Scientist: The surface this antibody Fv covers on its target, a polyketide cyclase from Bacilli, combines hydrophobic strand and helix residues with loops bearing polar and charged groups.

The target sequence is: MKFSFEVEAELTPQQIWPYYAEVNNWYKWEDDLQQISLDGQFKTGTVGKMTLAGQPPMNFTLTSVKDNEHFTDETTIPGVGTISFHHELKDLGTKTRIRHSIEFTPTDRKENVEDSRFLAGIFSDVPAAVFALIEAVR

The starting heavy and light chains are: VH: QITLKESGPTLVKPTQTLTLTCTFSGFSMSTDFAVISWIRQPPGKALEWLASILFGDNKFNNPSLKSRLTVTKDTSKNQVVLTMTNMDPVDTATYYCARSKLDFFFIDPLDVWGQGTLVTVSS VL: DIQMTQSPSSLSTSVGDRVTITCRASQGVDIPVAWYQQKPGKAPKLLIYAASKLESGVASRFSGSGSGTDFTFTISSLQPEDVATYFCQQSKDMLLTFGQGTKLEIK

Colleague: Numbering runs sequentially along each chain, and residues labelled heavy or light are the antibody's. All structures and outcomes here are computed predictions, untested by experiment.

Scientist: Light D30, in CDR-L1, only grazes target P57. How does light D30→S affect binding?

Colleague: Predicted binding is unaltered. Serine brushes target P56 and P57, probably too lightly to matter, so aspartate stays.

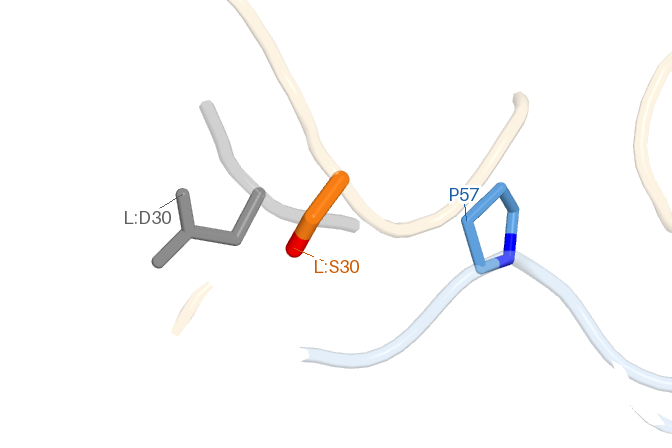
Light D30→S near target P57, with the old side chain gray, the new one orange and the target blue. Dashes in these pictures mark polar contacts in a single prediction; a bond that most other predictions lack is treated as absent in the text.

Scientist: Heavy L102, in CDR-H3, rests against target I77 and F118. Which is predicted to bind more tightly, the L102→W variant or the parent sequence, meaning the best so far?

Colleague: Neither; they look equivalent in the predictions. Tryptophan keeps both contacts and adds target V80, while heavy F104 reaches target I122. Leucine apparently supplies enough hydrophobic surface, and it remains.

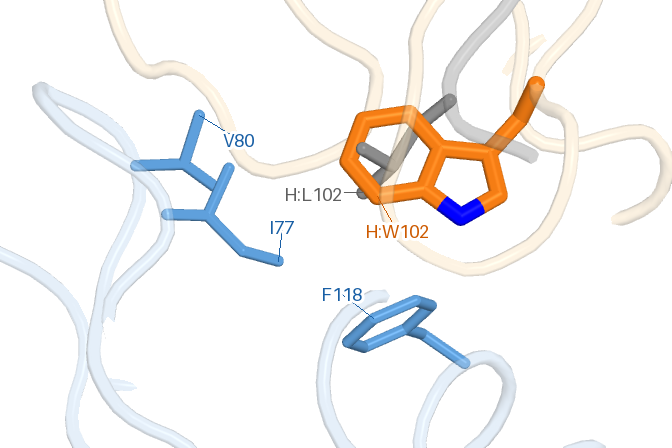
Heavy L102→W with target I77, V80 and F118.

Scientist: Heavy L54, in CDR-H2, lies against target V80. What does L54→E do to affinity?

Colleague: It lowers predicted affinity, so leucine stays. There is no reliable pose to inspect, but placing a charge against a hydrophobic valine is plausibly costly.

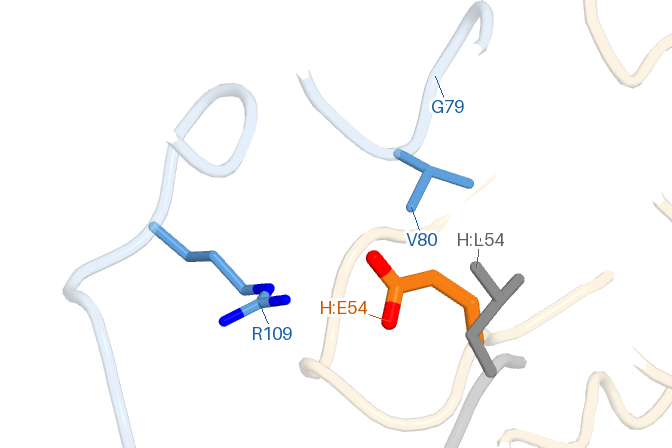
Heavy L54→E with target G79, V80 and R109.

Scientist: Next door, heavy F55 contacts the target's helical E114 and F118. Does F55→V gain affinity?

Colleague: No, it reduces predicted affinity, and phenylalanine is retained. The variant's placement is too uncertain to assign contacts. Valine may be too short to replace the ring against that helix.

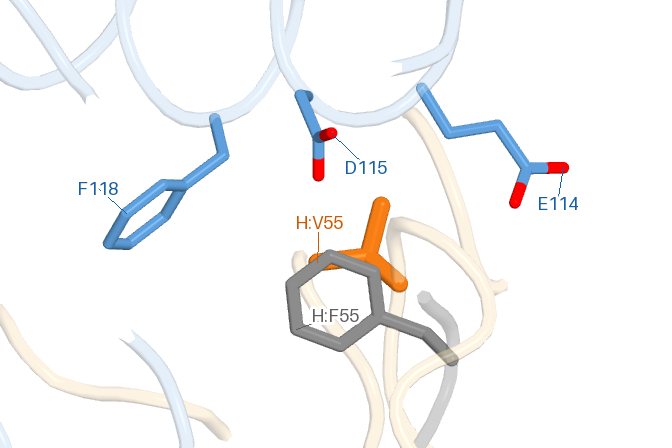
Heavy F55→V with target E114, D115 and F118.

Scientist: Heavy S30, in CDR-H1, also touches target E114. What is the effect of S30→N?

Colleague: Modelled binding is about the same, so serine stays. Asparagine adds a hydrogen bond to target E114, which may only compensate for bonds to water that it displaces.

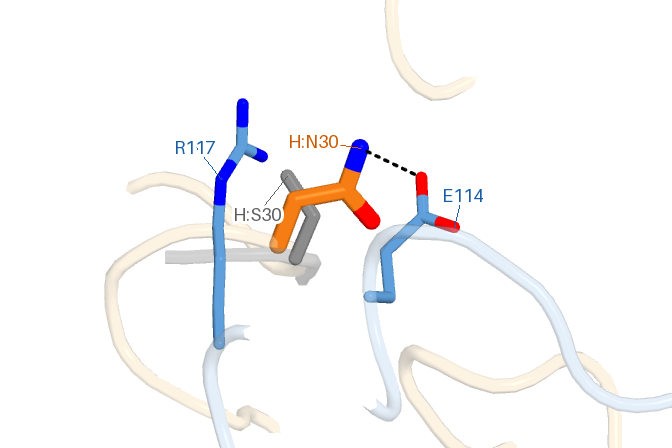
Heavy S30→N with target E114 and R117.

Scientist: Heavy F104, in CDR-H3, leans on target Q55. How does the F104→Y variant compare with the parent sequence?

Colleague: They are predicted to bind about equally, and the change is set aside. Tyrosine keeps that contact and hydrogen-bonds to target D125, with no evident benefit from the added hydroxyl.

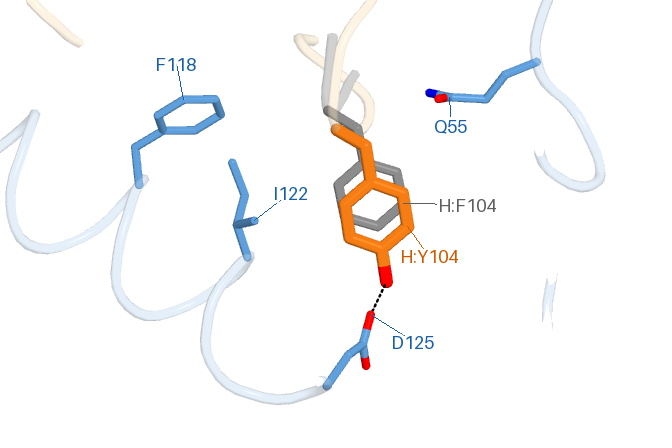
Heavy F104→Y with target Q55, F118, I122 and D125.

Scientist: Heavy F60, in CDR-H2, sits against G79 in a target loop. Tell me what F60→L does to affinity.

Colleague: It raises predicted affinity, and this variant becomes the parent sequence. Leucine still meets target G79, and heavy D103 gains a hydrogen bond to target Q55. A smaller side chain may fit the loop more comfortably, though the local contacts don't establish why.

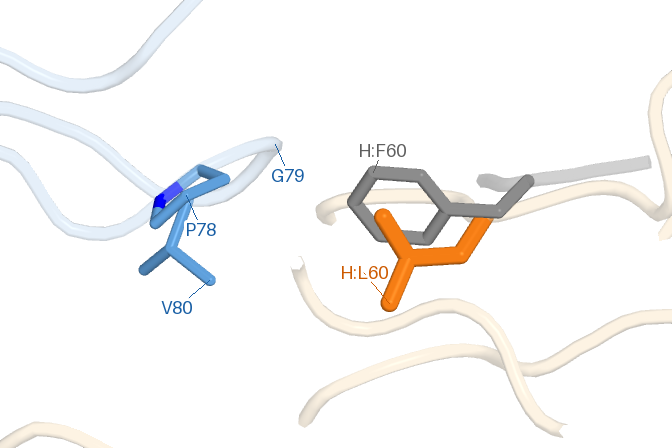
Heavy F60→L with target P78, G79 and V80.

Scientist: With heavy L60 now against target G79, does L60→M increase affinity?

Colleague: No, computed affinity is unchanged, so leucine stays. Methionine only skims target G79, suggesting that close packing there matters less than replacing the bulky ring.

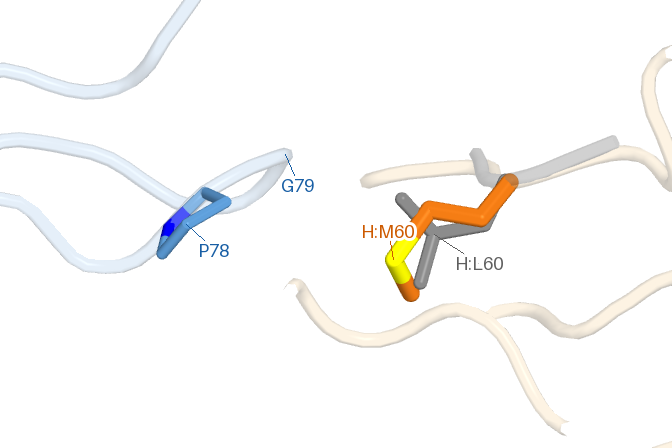
Heavy L60→M with target P78 and G79.

Scientist: Back at heavy F104, whose ring touches target Q55, how does F104→G affect binding?

Colleague: Predicted binding holds steady. Glycine makes only glancing contact with target Q55, I77 and F118, so the ring seems to contribute little overall. The parent sequence stands.

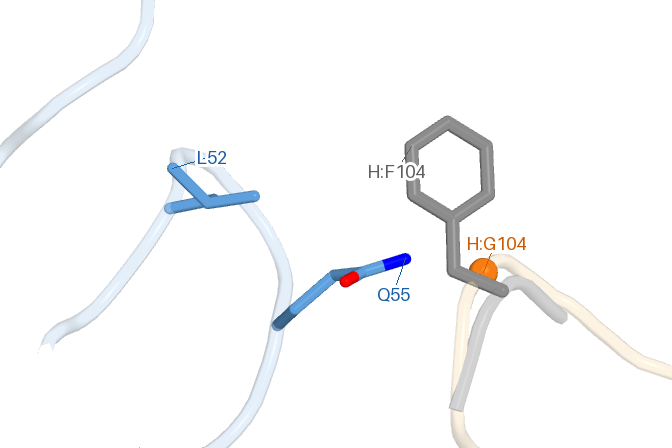
Heavy F104→G with target L52 and Q55.

Scientist: Heavy D103, also in CDR-H3, hydrogen-bonds to target Q55. Which is expected to bind more tightly, the D103→Y variant or the parent sequence?

Colleague: Neither has a predicted edge, and aspartate remains. Tyrosine rests against target Q55 instead. Heavy F55 and G56 gain contacts, while heavy N58 loses hydrogen bonds to the target backbone, so the shifts may cancel.

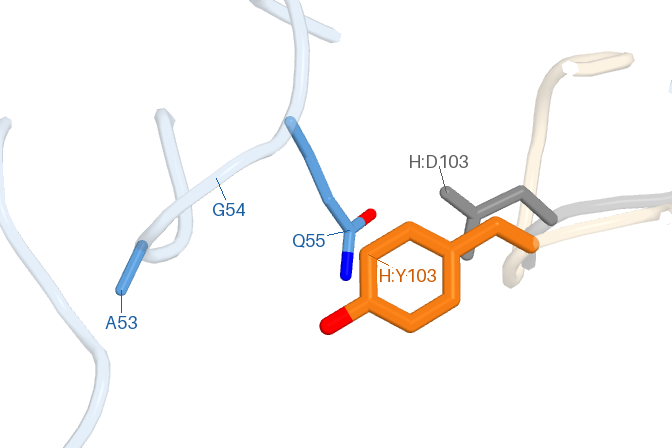
Heavy D103→Y with target A53, G54 and Q55.

Scientist: Heavy N58, in CDR-H2, hydrogen-bonds to target R109 and the backbone of target G79 and V80, and also presses against V80 and R109. What does N58→S do to affinity?

Colleague: It raises predicted affinity greatly and joins heavy L60 in the parent sequence. Serine keeps the bond to target R109 but gives up those to the backbone. Heavy F55 gains contacts with target V80, F104 and D115, while light D93 leaves target P78. The shorter side chain may let CDR-H2 settle better.

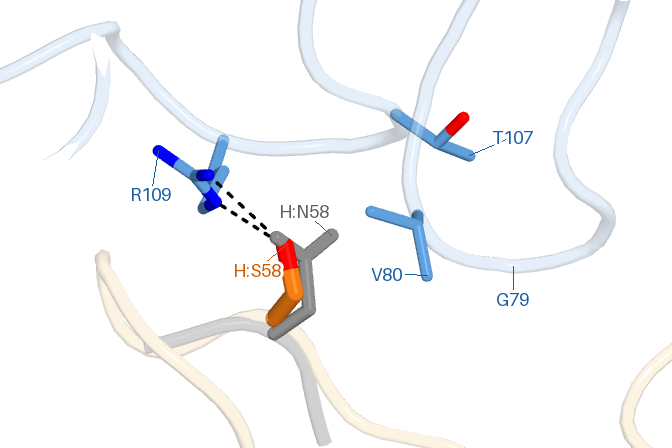
Heavy N58→S with target G79, V80, T107 and R109.

Scientist: Heavy S58 now hydrogen-bonds to target R109. Does S58→I gain affinity?

Colleague: No, modelled affinity falls, so serine stays. Isoleucine lies against target V80 and R109 without that bond, and heavy G56 loses its backbone bond to target N112. Taken with asparagine, this suggests the position suits something both small and polar.

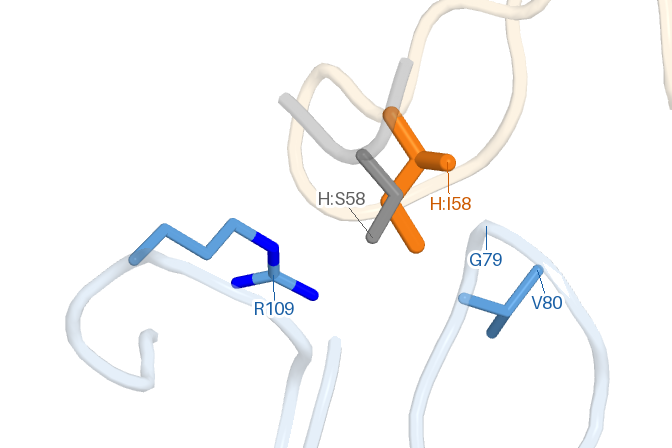
Heavy S58→I with target G79, V80 and R109.

Scientist: In this parent sequence, heavy F104 touches target Q55, G121 and I122. What is the effect of F104→R?

Colleague: Predicted binding improves greatly, and the change is carried forward. Arginine still contacts target Q55, forms a salt bridge with target D32 and hydrogen-bonds to the backbone of target A53. Heavy F105 also picks up target L52. A long, positive side chain probably reaches partners that phenylalanine, tyrosine and glycine leave unused.

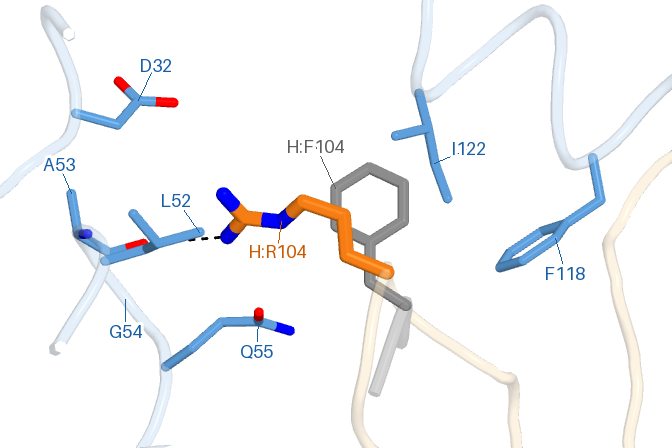
Heavy F104→R with target D32, L52, A53, G54, Q55, F118 and I122.

Scientist: Heavy T31, in CDR-H1, has no persistent contact with the target. How does the T31→E variant compare with the parent sequence?

Colleague: Their predicted binding looks equivalent, and threonine stays. Glutamate finds no lasting partner either, which probably explains why its charge is tolerated.

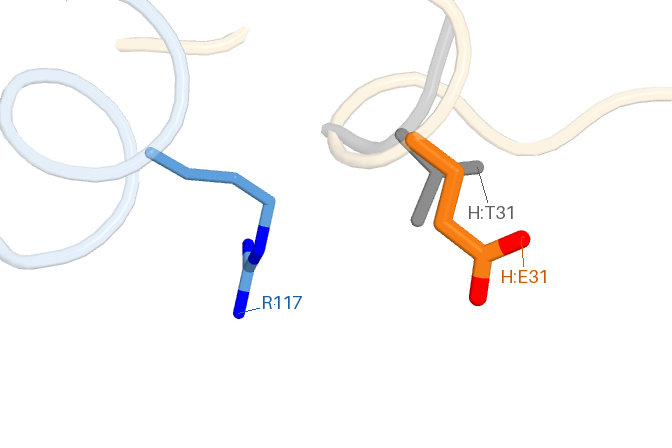
Heavy T31→E with target R117.

Scientist: Heavy G56, in CDR-H2, hydrogen-bonds through its backbone to target R109 and N112. What does G56→S do to affinity?

Colleague: It leaves expected affinity unchanged, so glycine stays. Serine preserves those bonds and adds another to target R109. Heavy S30 gains bonds to target E114 and R117, while light M94 loses touch with target I77. The contacts don't explain why the extra bonds bring no gain.

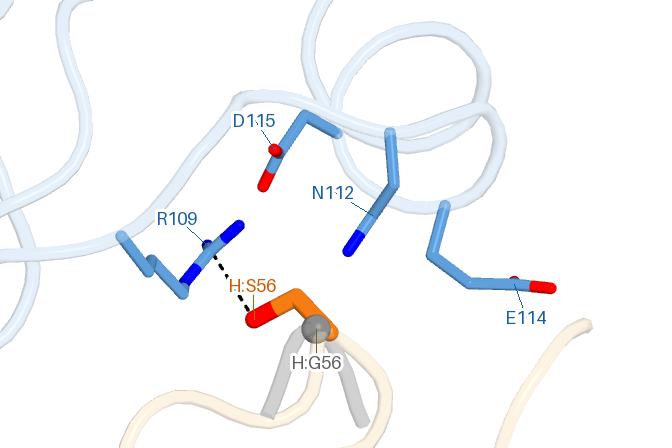
Heavy G56→S with target R109, N112, E114 and D115.

Scientist: Which variant ranks highest overall?

Colleague: The one combining heavy F60→L, N58→S and F104→R. It is predicted to bind far better than the start, with a confidently modelled interface.

Its chains are: VH: QITLKESGPTLVKPTQTLTLTCTFSGFSMSTDFAVISWIRQPPGKALEWLASILFGDSKLNNPSLKSRLTVTKDTSKNQVVLTMTNMDPVDTATYYCARSKLDRFFIDPLDVWGQGTLVTVSS VL: DIQMTQSPSSLSTSVGDRVTITCRASQGVDIPVAWYQQKPGKAPKLLIYAASKLESGVASRFSGSGSGTDFTFTISSLQPEDVATYFCQQSKDMLLTFGQGTKLEIK

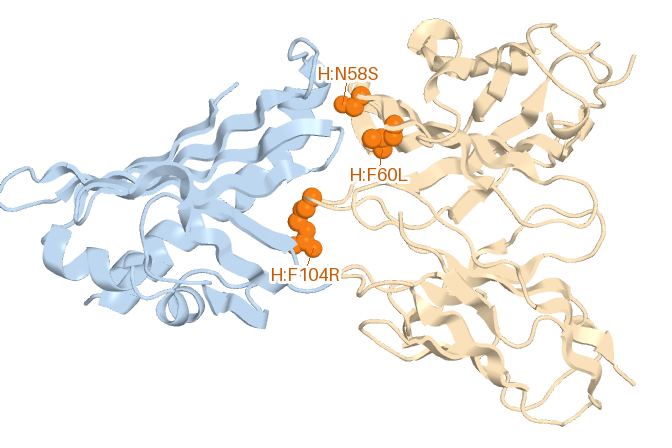
The whole final complex, with the target pale blue, the binder pale orange and side chains differing from the start as orange spheres.

Scientist: So what does this target want from a binder?

Colleague: The predictions favor hydrophobic packing supported by well-placed polar groups. Heavy F105 covers target L52, M58, T75, I83 and F85, heavy F106 meets target Q55, P56 and M58, and heavy F33 meets target R117 and F118, though no variant tests these rings. The light chain rests mainly on target prolines P56, P57 and P78.

Among the positions varied, the predictions favor a long, positive side chain at heavy 104 for target D32, a small polar one at heavy 58 for target R109, and leucine or methionine over phenylalanine at heavy 60. They also favor keeping heavy 54 hydrophobic and heavy 55 large and aromatic. They argue against a negative charge at heavy 54, shrinking heavy 55 to valine or placing a branched hydrophobic residue at heavy 58, and against assuming that an extra hydrogen bond will raise predicted affinity.